# Nanobody substitutions against an Mth938-like domain-containing protein

The target is an Mth938-like domain-containing protein from Alphaproteobacteria.

Target sequence: MSDDQLHLPGQYAIDSYGNGGFRFADMSHKGSLLILPAAMSNWPVKDGDELIETQFTKIIEQADSIDILVLGMGDKMYIPPKPIRQMCKQAGIVIEFMSTSNAVRTYNVLLDEQRRIAAALIAIE

Starting nanobody, numbered sequentially along the chain: DVQLQASGGGSVQAGGSLRLSCVASQNLGNNYGVGWYRQVPGSQRERVALIVWSIILYAGSVEGRFTISRDNAKNSIYLQMNNLKPEDSAVYYCRAKNGRSYWGQGTQVTVSS

A model of the two together, with the target as the first chain:
């Protein structure tokens, strides 16, 4: 059951990605992935060129627990719009944007270092 | 360095209203996220309300009763608290954030039944 209703308590390393999804914790998830301090869940965002503030509401809600947001922009490198960058700054979150492949690697390293992180990862094929 | 001074606390009966004010030492403009937090002795500080860019958030326990606002001309942040309940009793703190956090001194709110 791929599901837009994914809710997995905790943060787990990402084992693999592709085919429009991610694998972690012996599970497969189709679609983009939102990783918050409390849980991993579906991120209903398909494309990095149309990011809007409301897609980040759950990240802002947990901002007091987040130092770094790793943002995986998919296959193409889009620069997040100014409202997104400013919103993260006002919440005290350092935003690091990159391709999804690099974002997975970066997230896994930061998780292993026990950093206070969130990740928002656009799925790639 | 931003300095914040909170005021407007006091004692009120349940169902009453209070308005908290927080004055910043400098103009915050739209460069700072602003919020109100509260703390009961022995507990962690809890976020009550937040303005970050275009997003306004409230704790579930206060939604519909509290309103956060800001007046950049007066370097001020406000919390209008209506229909107060005993569980709203706490020390309230304002915060301004632009990368780094700056906190006001607390102001006590006591709601008696």
């Amino acid at each position: 059951m791929s599901d837009d209703q994914l809710h997995l308590p905790g943060q787990y390393a990402i084992d693999s990605y592709g085919n429009g999804g991610f694998r972690f914790a012996d599970m497969s998830h189709k679609g983009s992935l939102l990783i918050l301090p409390a849980a991993m869940s579906n991120w209903p965002v398909k494309d990095g060129d149309e990011l809007i503030e409301t897609q980040f509401t759950k990240i802002i809600e947990q901002a007091d627990s987040i130092d770094i947001l790793v943002l995986g922009m998919g296959d193409k490198m889009y620069i997040p719009p100014k409202p997104i960058r400013q919103m993260c700054k006002q919440a005290g979150i350092v935003i690091e944007f990159m391709s999804t492949s690099n974002a997975v690697r970066t997230y896994n390293v930061l998780l292993d270092e026990q950093r206070r992180i969130a990740a928002a990862l656009i799925a790639i094929e | 360095d931003v300095q914040l001074q909170a005021s407007g606390g006091g004692s009120v009966q349940a169902g009453g209203s209070l308005r908290l004010s927080c004055v910043a030492s400098q103009n915050l403009g739209n460069n700072y996220g602003v919020g109100w937090y509260r703390q009961v002795p022995g507990s962690q500080r809890e976020r009550v309300a937040l303005i970050v860019w275009s997003i306004i958030l409230y704790a579930g326990s206060v939604e519909g009763r509290f309103t956060i606002s800001r007046d950049n001309a007066k370097n001020s942040i406000y919390l209008q608290m209506n229909n107060l309940k005993p569980e709203d009793s706490a020390v309230y703190y304002c915060r301004a954030k632009n990368g780094r956090s700056y906190w006001g001194q607390g102001t006590q709110v006591t709601v008696s039944s």

All structures and binding outcomes described here are computed predictions, not measurements.

Round 1. With Y32R in CDR1 and N98D in CDR3, the nanobody is predicted to bind much more weakly than its parent, the starting design. Originally, Tyr32 grazes target Gln90 and Asn98 rests against target Lys89. An aspartate might seem suited to that lysine, but the variant has no reliable placement on the target, and the two effects cannot be separated.

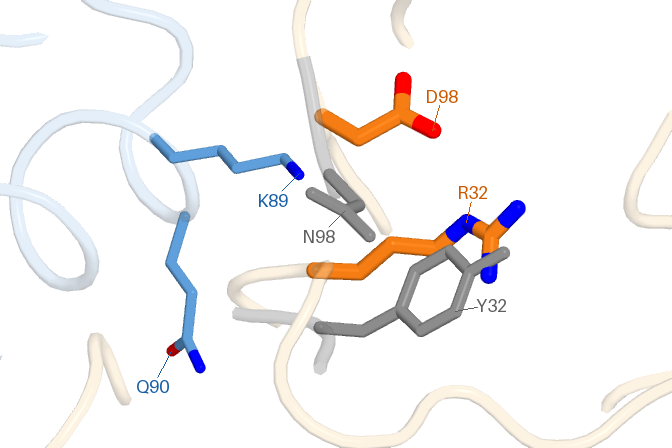
Y32R and N98D near target Lys89 and Gln90, with old side chains in gray, new ones in orange and target residues in blue. Only one of the repeated predictions is pictured each time, with dashes for its possible hydrogen bonds; only those that persist from model to model count as bonds in the text.

Round 2. G33W, in CDR1, is predicted to bind much more weakly. Gly33 lies just within reach of target Gln90, whereas the tryptophan variant adopts no dependable binding mode. There is probably too little room here for a large ring.

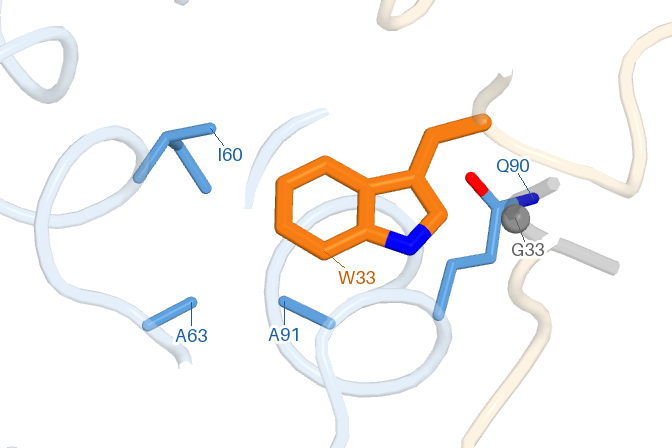
G33W with target Ile60, Ala63, Gln90 and Ala91.

Round 3. Y32F leaves predicted binding about the same and is not kept. Phenylalanine brushes target Gln90 as tyrosine does, suggesting that the hydroxyl is dispensable. Elsewhere, binder Ile55 gains contact with target Glu53, while binder Gly99 loses its backbone hydrogen bond to target Lys89.

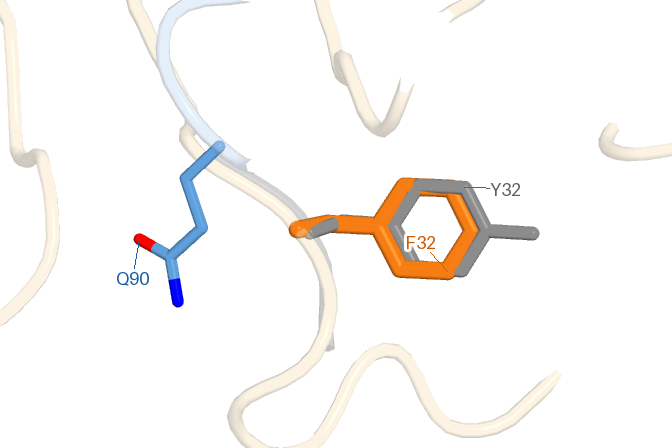
Y32F beside target Gln90.

Round 4. The CDR1 pair Y32T and G33R is predicted to bind much more weakly. Both original residues only skim target Gln90, yet the variant cannot be placed with confidence. Crowding at position 33 would agree with round 2, although removing the ring at 32 may also contribute.

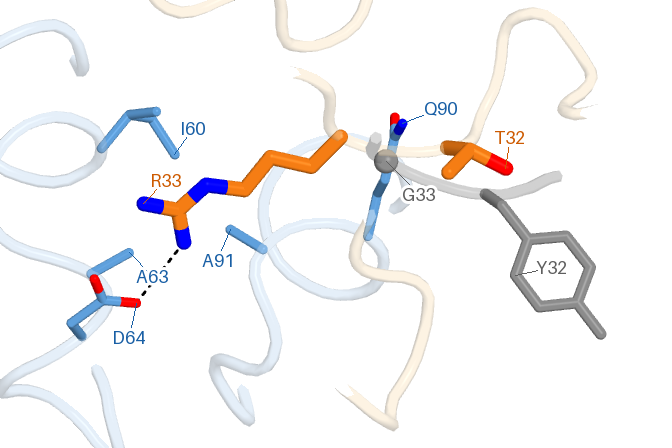
Y32T and G33R with target Ile60, Ala63, Asp64, Gln90 and Ala91.

Round 5. After R95G in CDR3, the nanobody is predicted to bind more weakly. Arg95 forms a salt bridge with target Asp64, which also accepts a hydrogen bond from framework Tyr37. Glycine cannot pair with that carboxylate, and the modelled complex becomes uncertain, so the bridge likely helps anchor the binder.

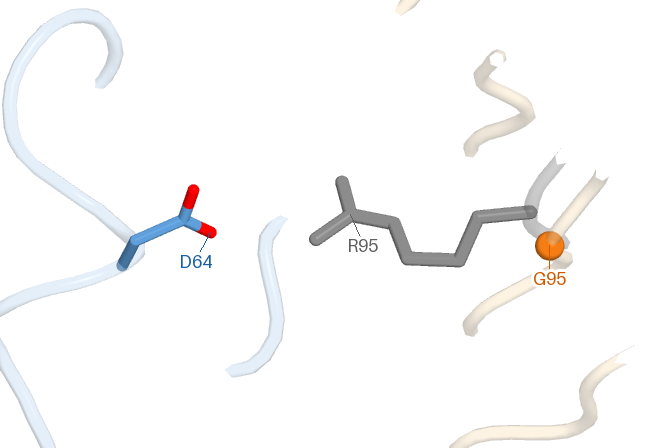
R95G opposite target Asp64.

Round 6. S54Y, in CDR2, makes little difference to predicted binding, and the parent is retained. Ser54 has only marginal contact with target Glu53, and tyrosine finds no consistent partner. The added bulk appears to be accommodated without being used.

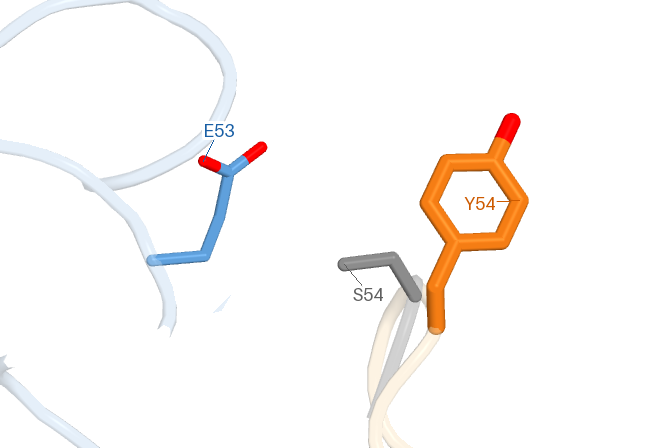
S54Y near target Glu53.

Round 7. A variant carrying W53F in CDR2 and K97G in CDR3 is predicted to bind more weakly. Trp53 lies against target Glu53, Pro83, Gln86 and Met87, and its backbone hydrogen-bonds to Gln90. Binder Lys97 contacts target Ala91 and Gly92 and donates a hydrogen bond to the Ala91 backbone. No convincing complex emerges, and either the smaller ring or the missing lysine could be responsible.

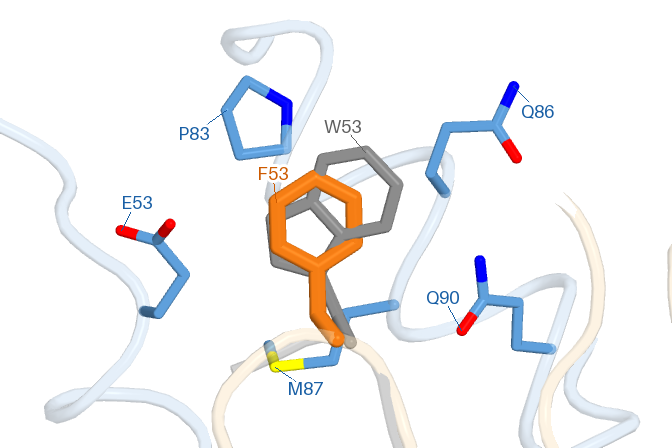
W53F with target Glu53, Pro83, Gln86, Met87 and Gln90.

Round 8. With N30T in CDR1 and S54L in CDR2, predicted binding is essentially unchanged, and neither is kept. Thr30 preserves the hydrogen bond from Asn30 to target Gln90, plausibly because it uses the binder's backbone. Leu54 gives up serine's faint contact with target Glu53 and makes no lasting replacement, while binder Ile55 loses contact with target Met87.

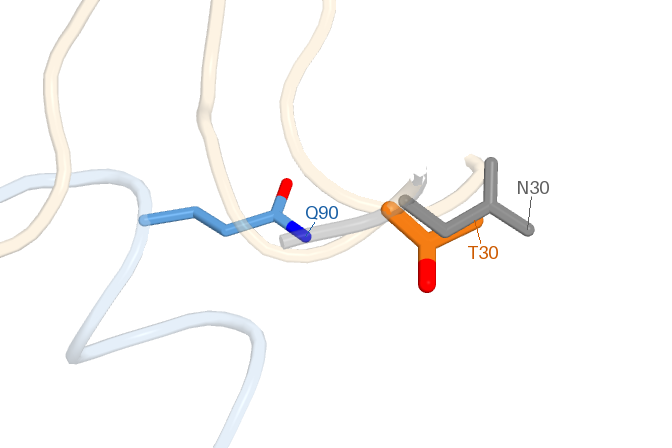
N30T beside target Gln90.

Round 9. G99E, in CDR3, is predicted to bind more tightly and becomes the parent. Glycine's backbone hydrogen bond to target Lys89 gives way to light contact with Lys89 and Gly92. Binder Lys97 and Asn98 also lose their packing on target Gly92 and Lys89, respectively. In exchange, the backbones of binder Asn30 and Gly33 gain hydrogen bonds to target Gln86 and the Gln90 backbone, and Trp53 packs against Gln90. The benefit may come from this resettling or from attraction to the lysine, though Glu99 forms no salt bridge in this model.

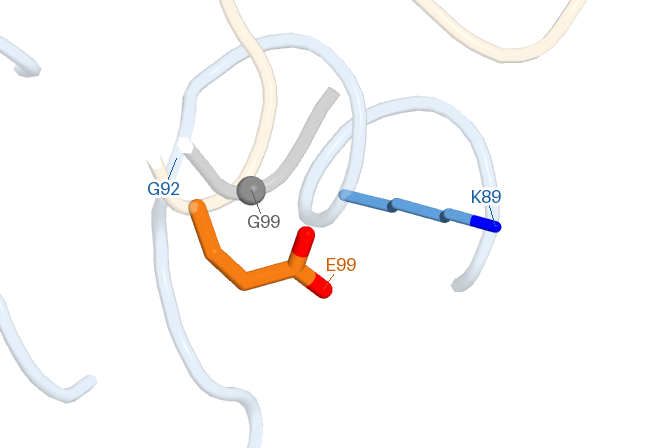
G99E near target Lys89 and Gly92.

Round 10. Combining N31L in CDR1 with R95A in CDR3 gives a nanobody predicted to bind much more weakly. In the parent, Asn31 lightly touches target Gln86, Lys89 and Gln90, and Arg95 pairs with target Asp64. The variant's position is unresolved. Losing the salt bridge fits round 5, but a hydrophobic leucine beside polar residues may add to the cost.

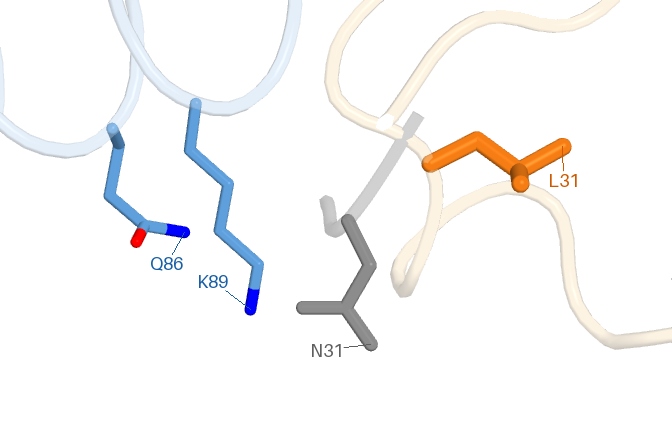
N31L near target Gln86 and Lys89, with the variant superimposed on the parent's pose.

Round 11. Together, I55M in CDR2 and K97H in CDR3 are predicted to bind more tightly, and both are carried forward. Ile55 contacts target Ile60 and Met87, while the longer, flexible methionine also reaches Glu53 and Thr57. His97 lies against target Gln90 and Gly92, giving up the lysine's contacts with Ala91 and the salt bridge it makes to Asp64 in the parent.

Binder Glu99 now forms a salt bridge with target Lys89, and framework Arg47 adds a hydrogen bond to the target's Ile60 backbone. The CDR1 hydrogen bonds gained in round 9 disappear, as does contact between binder Val52 and target Ile60. Broader packing and the new charge pair plausibly outweigh these losses, but neither substitution can be credited alone.

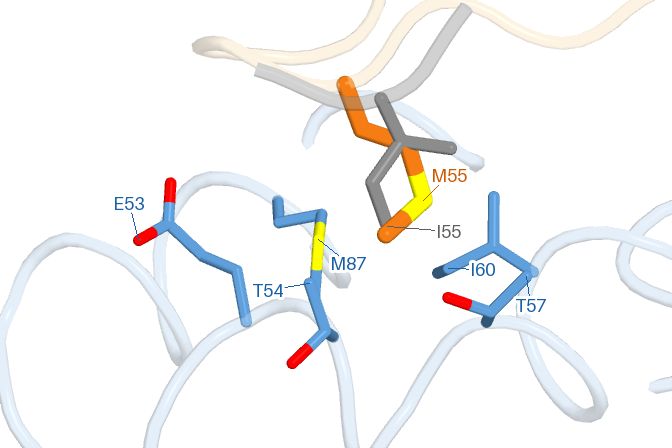
I55M with target Glu53, Thr54, Thr57, Ile60 and Met87.

Round 12. The CDR2 substitutions V52L and L57Q yield a design predicted to bind more weakly. Leu52 keeps valine's contacts with target Gln90 and Ala91 but trades Met87 for Ile60. Polar Gln57 retains target Glu61 and loses the hydrophobic contact that Leu57 makes with Ile60. Although binder His97 gains a hydrogen bond to the target's Lys89 backbone, Trp53 leaves target Met87, and both Tyr37 and Arg95 lose their bonds to target Asp64. Extra bulk at 52 or poorer packing at 57 may shift the binder.

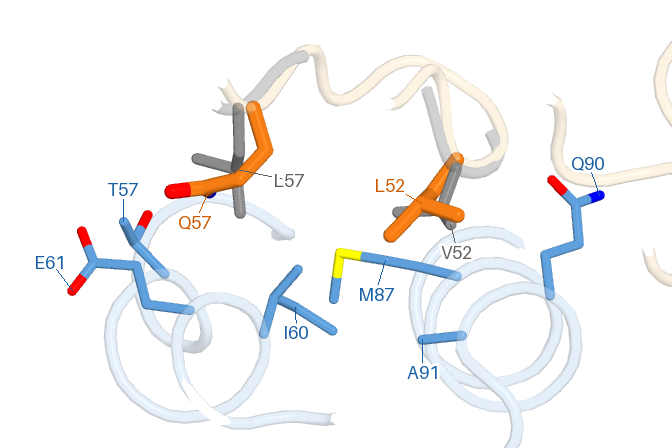
V52L and L57Q with target Thr57, Ile60, Glu61, Met87, Gln90 and Ala91.

Round 13. With L50V in CDR2, the design is predicted to bind more weakly. Leu50 only just reaches target Ile60, and the shorter valine makes no stable contact. Binder Tyr37 and Arg95 again lose their bonds to target Asp64, suggesting that leucine supports this neighbouring polar cluster.

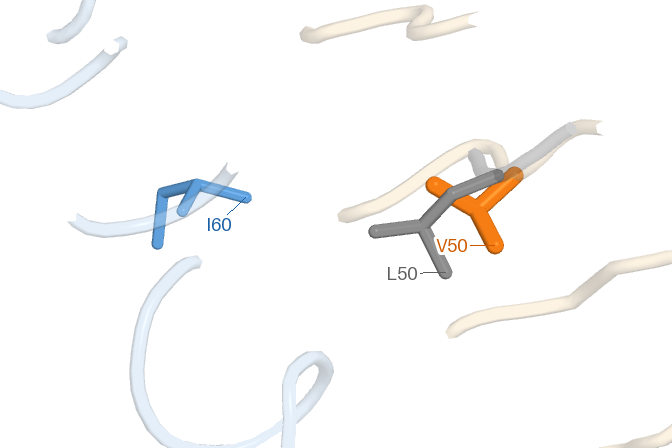
L50V near target Ile60.

Round 14. V52A, in CDR2, is predicted to bind more tightly and is adopted as the parent. Alanine keeps valine's packing against target Met87 and Gln90 but no longer contacts Ala91. The contacts alone do not explain the gain, though a smaller side chain may let the loop sit more comfortably against the target helix.

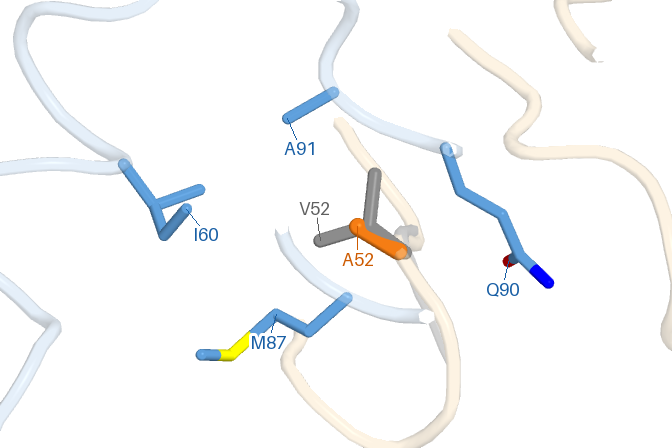
V52A with target Ile60, Met87, Gln90 and Ala91.

Round 15. When Y32L in CDR1 accompanies L50V in CDR2, the nanobody is predicted to bind much more weakly. Position 32 still grazes target Gln90, but Val50 loses leucine's light contacts with target Ile60 and Ala91. Binder Ala52 leaves target Met87, and His97 leaves target Gln90 as Trp53 packs against it. The drop exceeds that for L50V alone, hinting at a structural role for the ring at 32, although the parents differ.

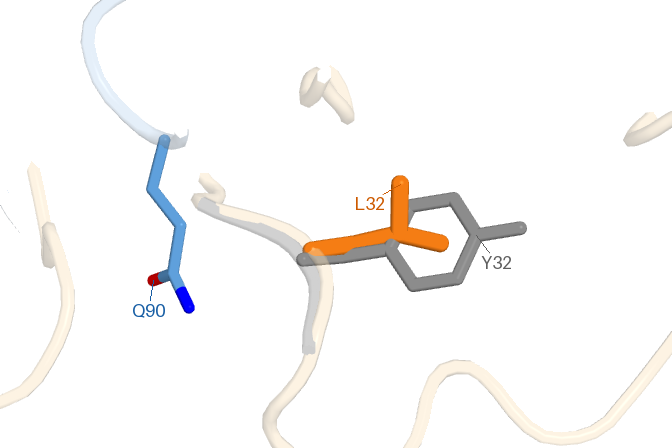
Y32L beside target Gln90.

Round 16. S54R in CDR2 with N98Q in CDR3 is predicted to bind more weakly. Ser54 hydrogen-bonds to target Glu53 in this parent, and arginine turns that into a salt bridge. Gln98, like asparagine, only brushes target Lys89. Binder Trp53 gains packing on target Gln90, while Ala52 loses target Met87. These changes give no clear cause, but an added charge pair evidently does not ensure tighter predicted binding.

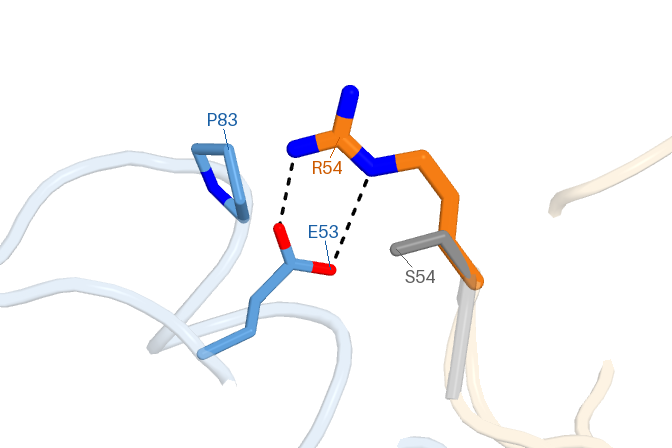
S54R with target Glu53 and Pro83.

Round 17. With A52Y in CDR2, the nanobody is predicted to bind much more weakly. Ala52 fits against target Met87 and Gln90, whereas the tyrosine variant has no well-defined bound position. Together with rounds 12 and 14, this points to a confined site that favors a small residue.

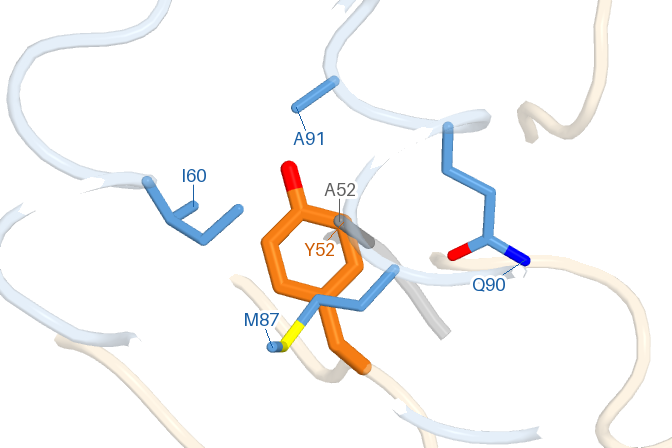
A52Y with target Ile60, Met87, Gln90 and Ala91.

Round 18. Y32W in CDR1 and L57Y in CDR2 give a variant predicted to bind much more weakly. Trp32 still just touches target Gln90, while Tyr57 keeps leucine's contact with target Ile60 and exchanges Glu61 for Thr57. Binder Asn31 gains a backbone hydrogen bond to target Gln90, and Leu50 and Trp53 gain packing on target Ala91 and Gln90, respectively. However, binder Arg47 loses its bond to the target's Glu61 backbone, Ala52 leaves Gln90, and Met55 leaves Thr57. Either larger ring may be displacing its neighbours.

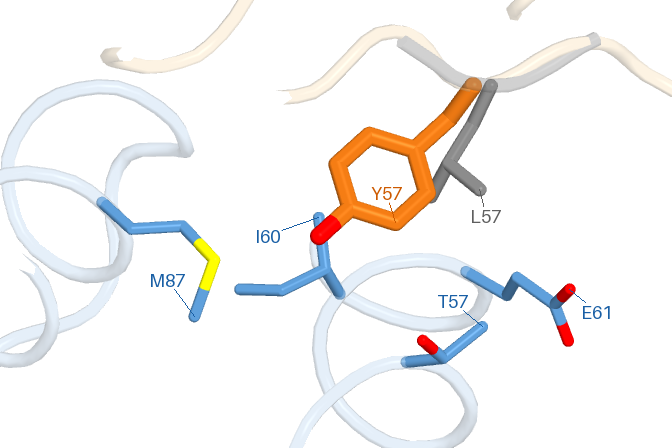
L57Y with target Thr57, Ile60, Glu61 and Met87.

Round 19. The pair N31D in CDR1 and M55S in CDR2 is predicted to bind much more weakly. Asp31 retains asparagine's slight contact with target Gln90. Met55 spans target Thr57, Ile60 and Met87, whereas serine merely grazes Glu53 and Met87. Lost hydrophobic packing is the likelier cause, although the new charge at 31 cannot be excluded.

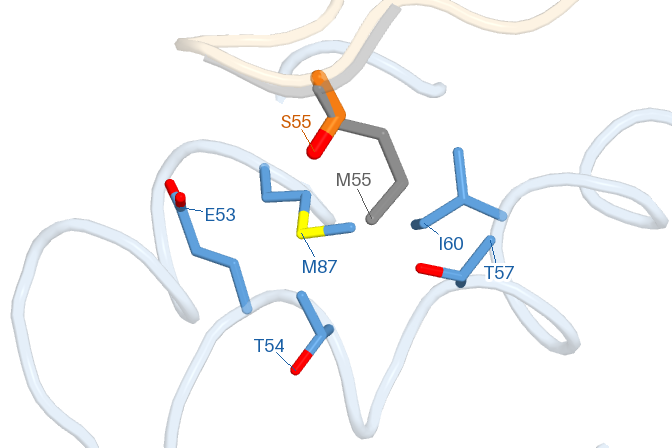
M55S with target Glu53, Thr54, Thr57, Ile60 and Met87.

The best design is that of round 14, carrying V52A, I55M, K97H and G99E. Its interface is modelled with confidence, and it is predicted to bind much more tightly than the starting nanobody.

Final sequence: DVQLQASGGGSVQAGGSLRLSCVASQNLGNNYGVGWYRQVPGSQRERVALIAWSMILYAGSVEGRFTISRDNAKNSIYLQMNNLKPEDSAVYYCRAHNERSYWGQGTQVTVSS

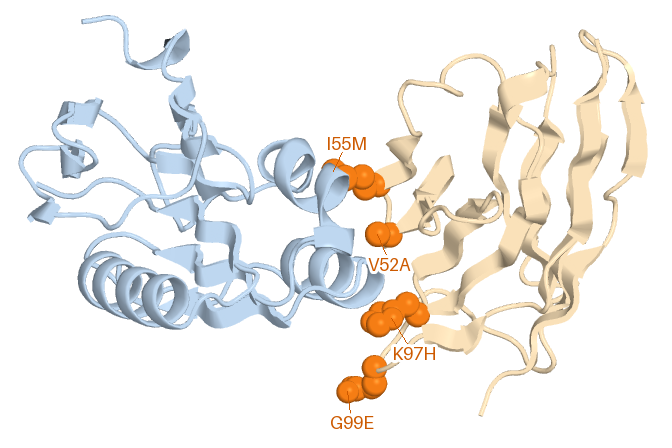
The final complex, with the target in pale blue, the binder in pale orange and side chains that differ from the start as orange spheres.

The predictions favor a binder whose CDR2 fits closely over the target's helical surface around Ile60 and Met87. This means a small residue at 52, a long hydrophobic one at 55, and leucines at 50 and 57. Binder Trp53 covers target Pro83, Gln86 and Met87, though its contribution is never isolated.

Polar contacts surround this patch. The favored design pairs Arg95 and Tyr37 with target Asp64, Glu99 with target Lys89, and Arg47 with the target backbone at Ile60 and Glu61. Target Gln90 hydrogen-bonds to the binder backbone at 30 and 53 and lies against Ala52 and His97.

The predictions argue against bulk at binder positions 33 and 52, shortening Leu50 and removing Arg95. Less certainly, because the evidence comes from paired substitutions, they also argue against a small polar residue at 55, replacing Leu57, and departing from tyrosine or phenylalanine at 32.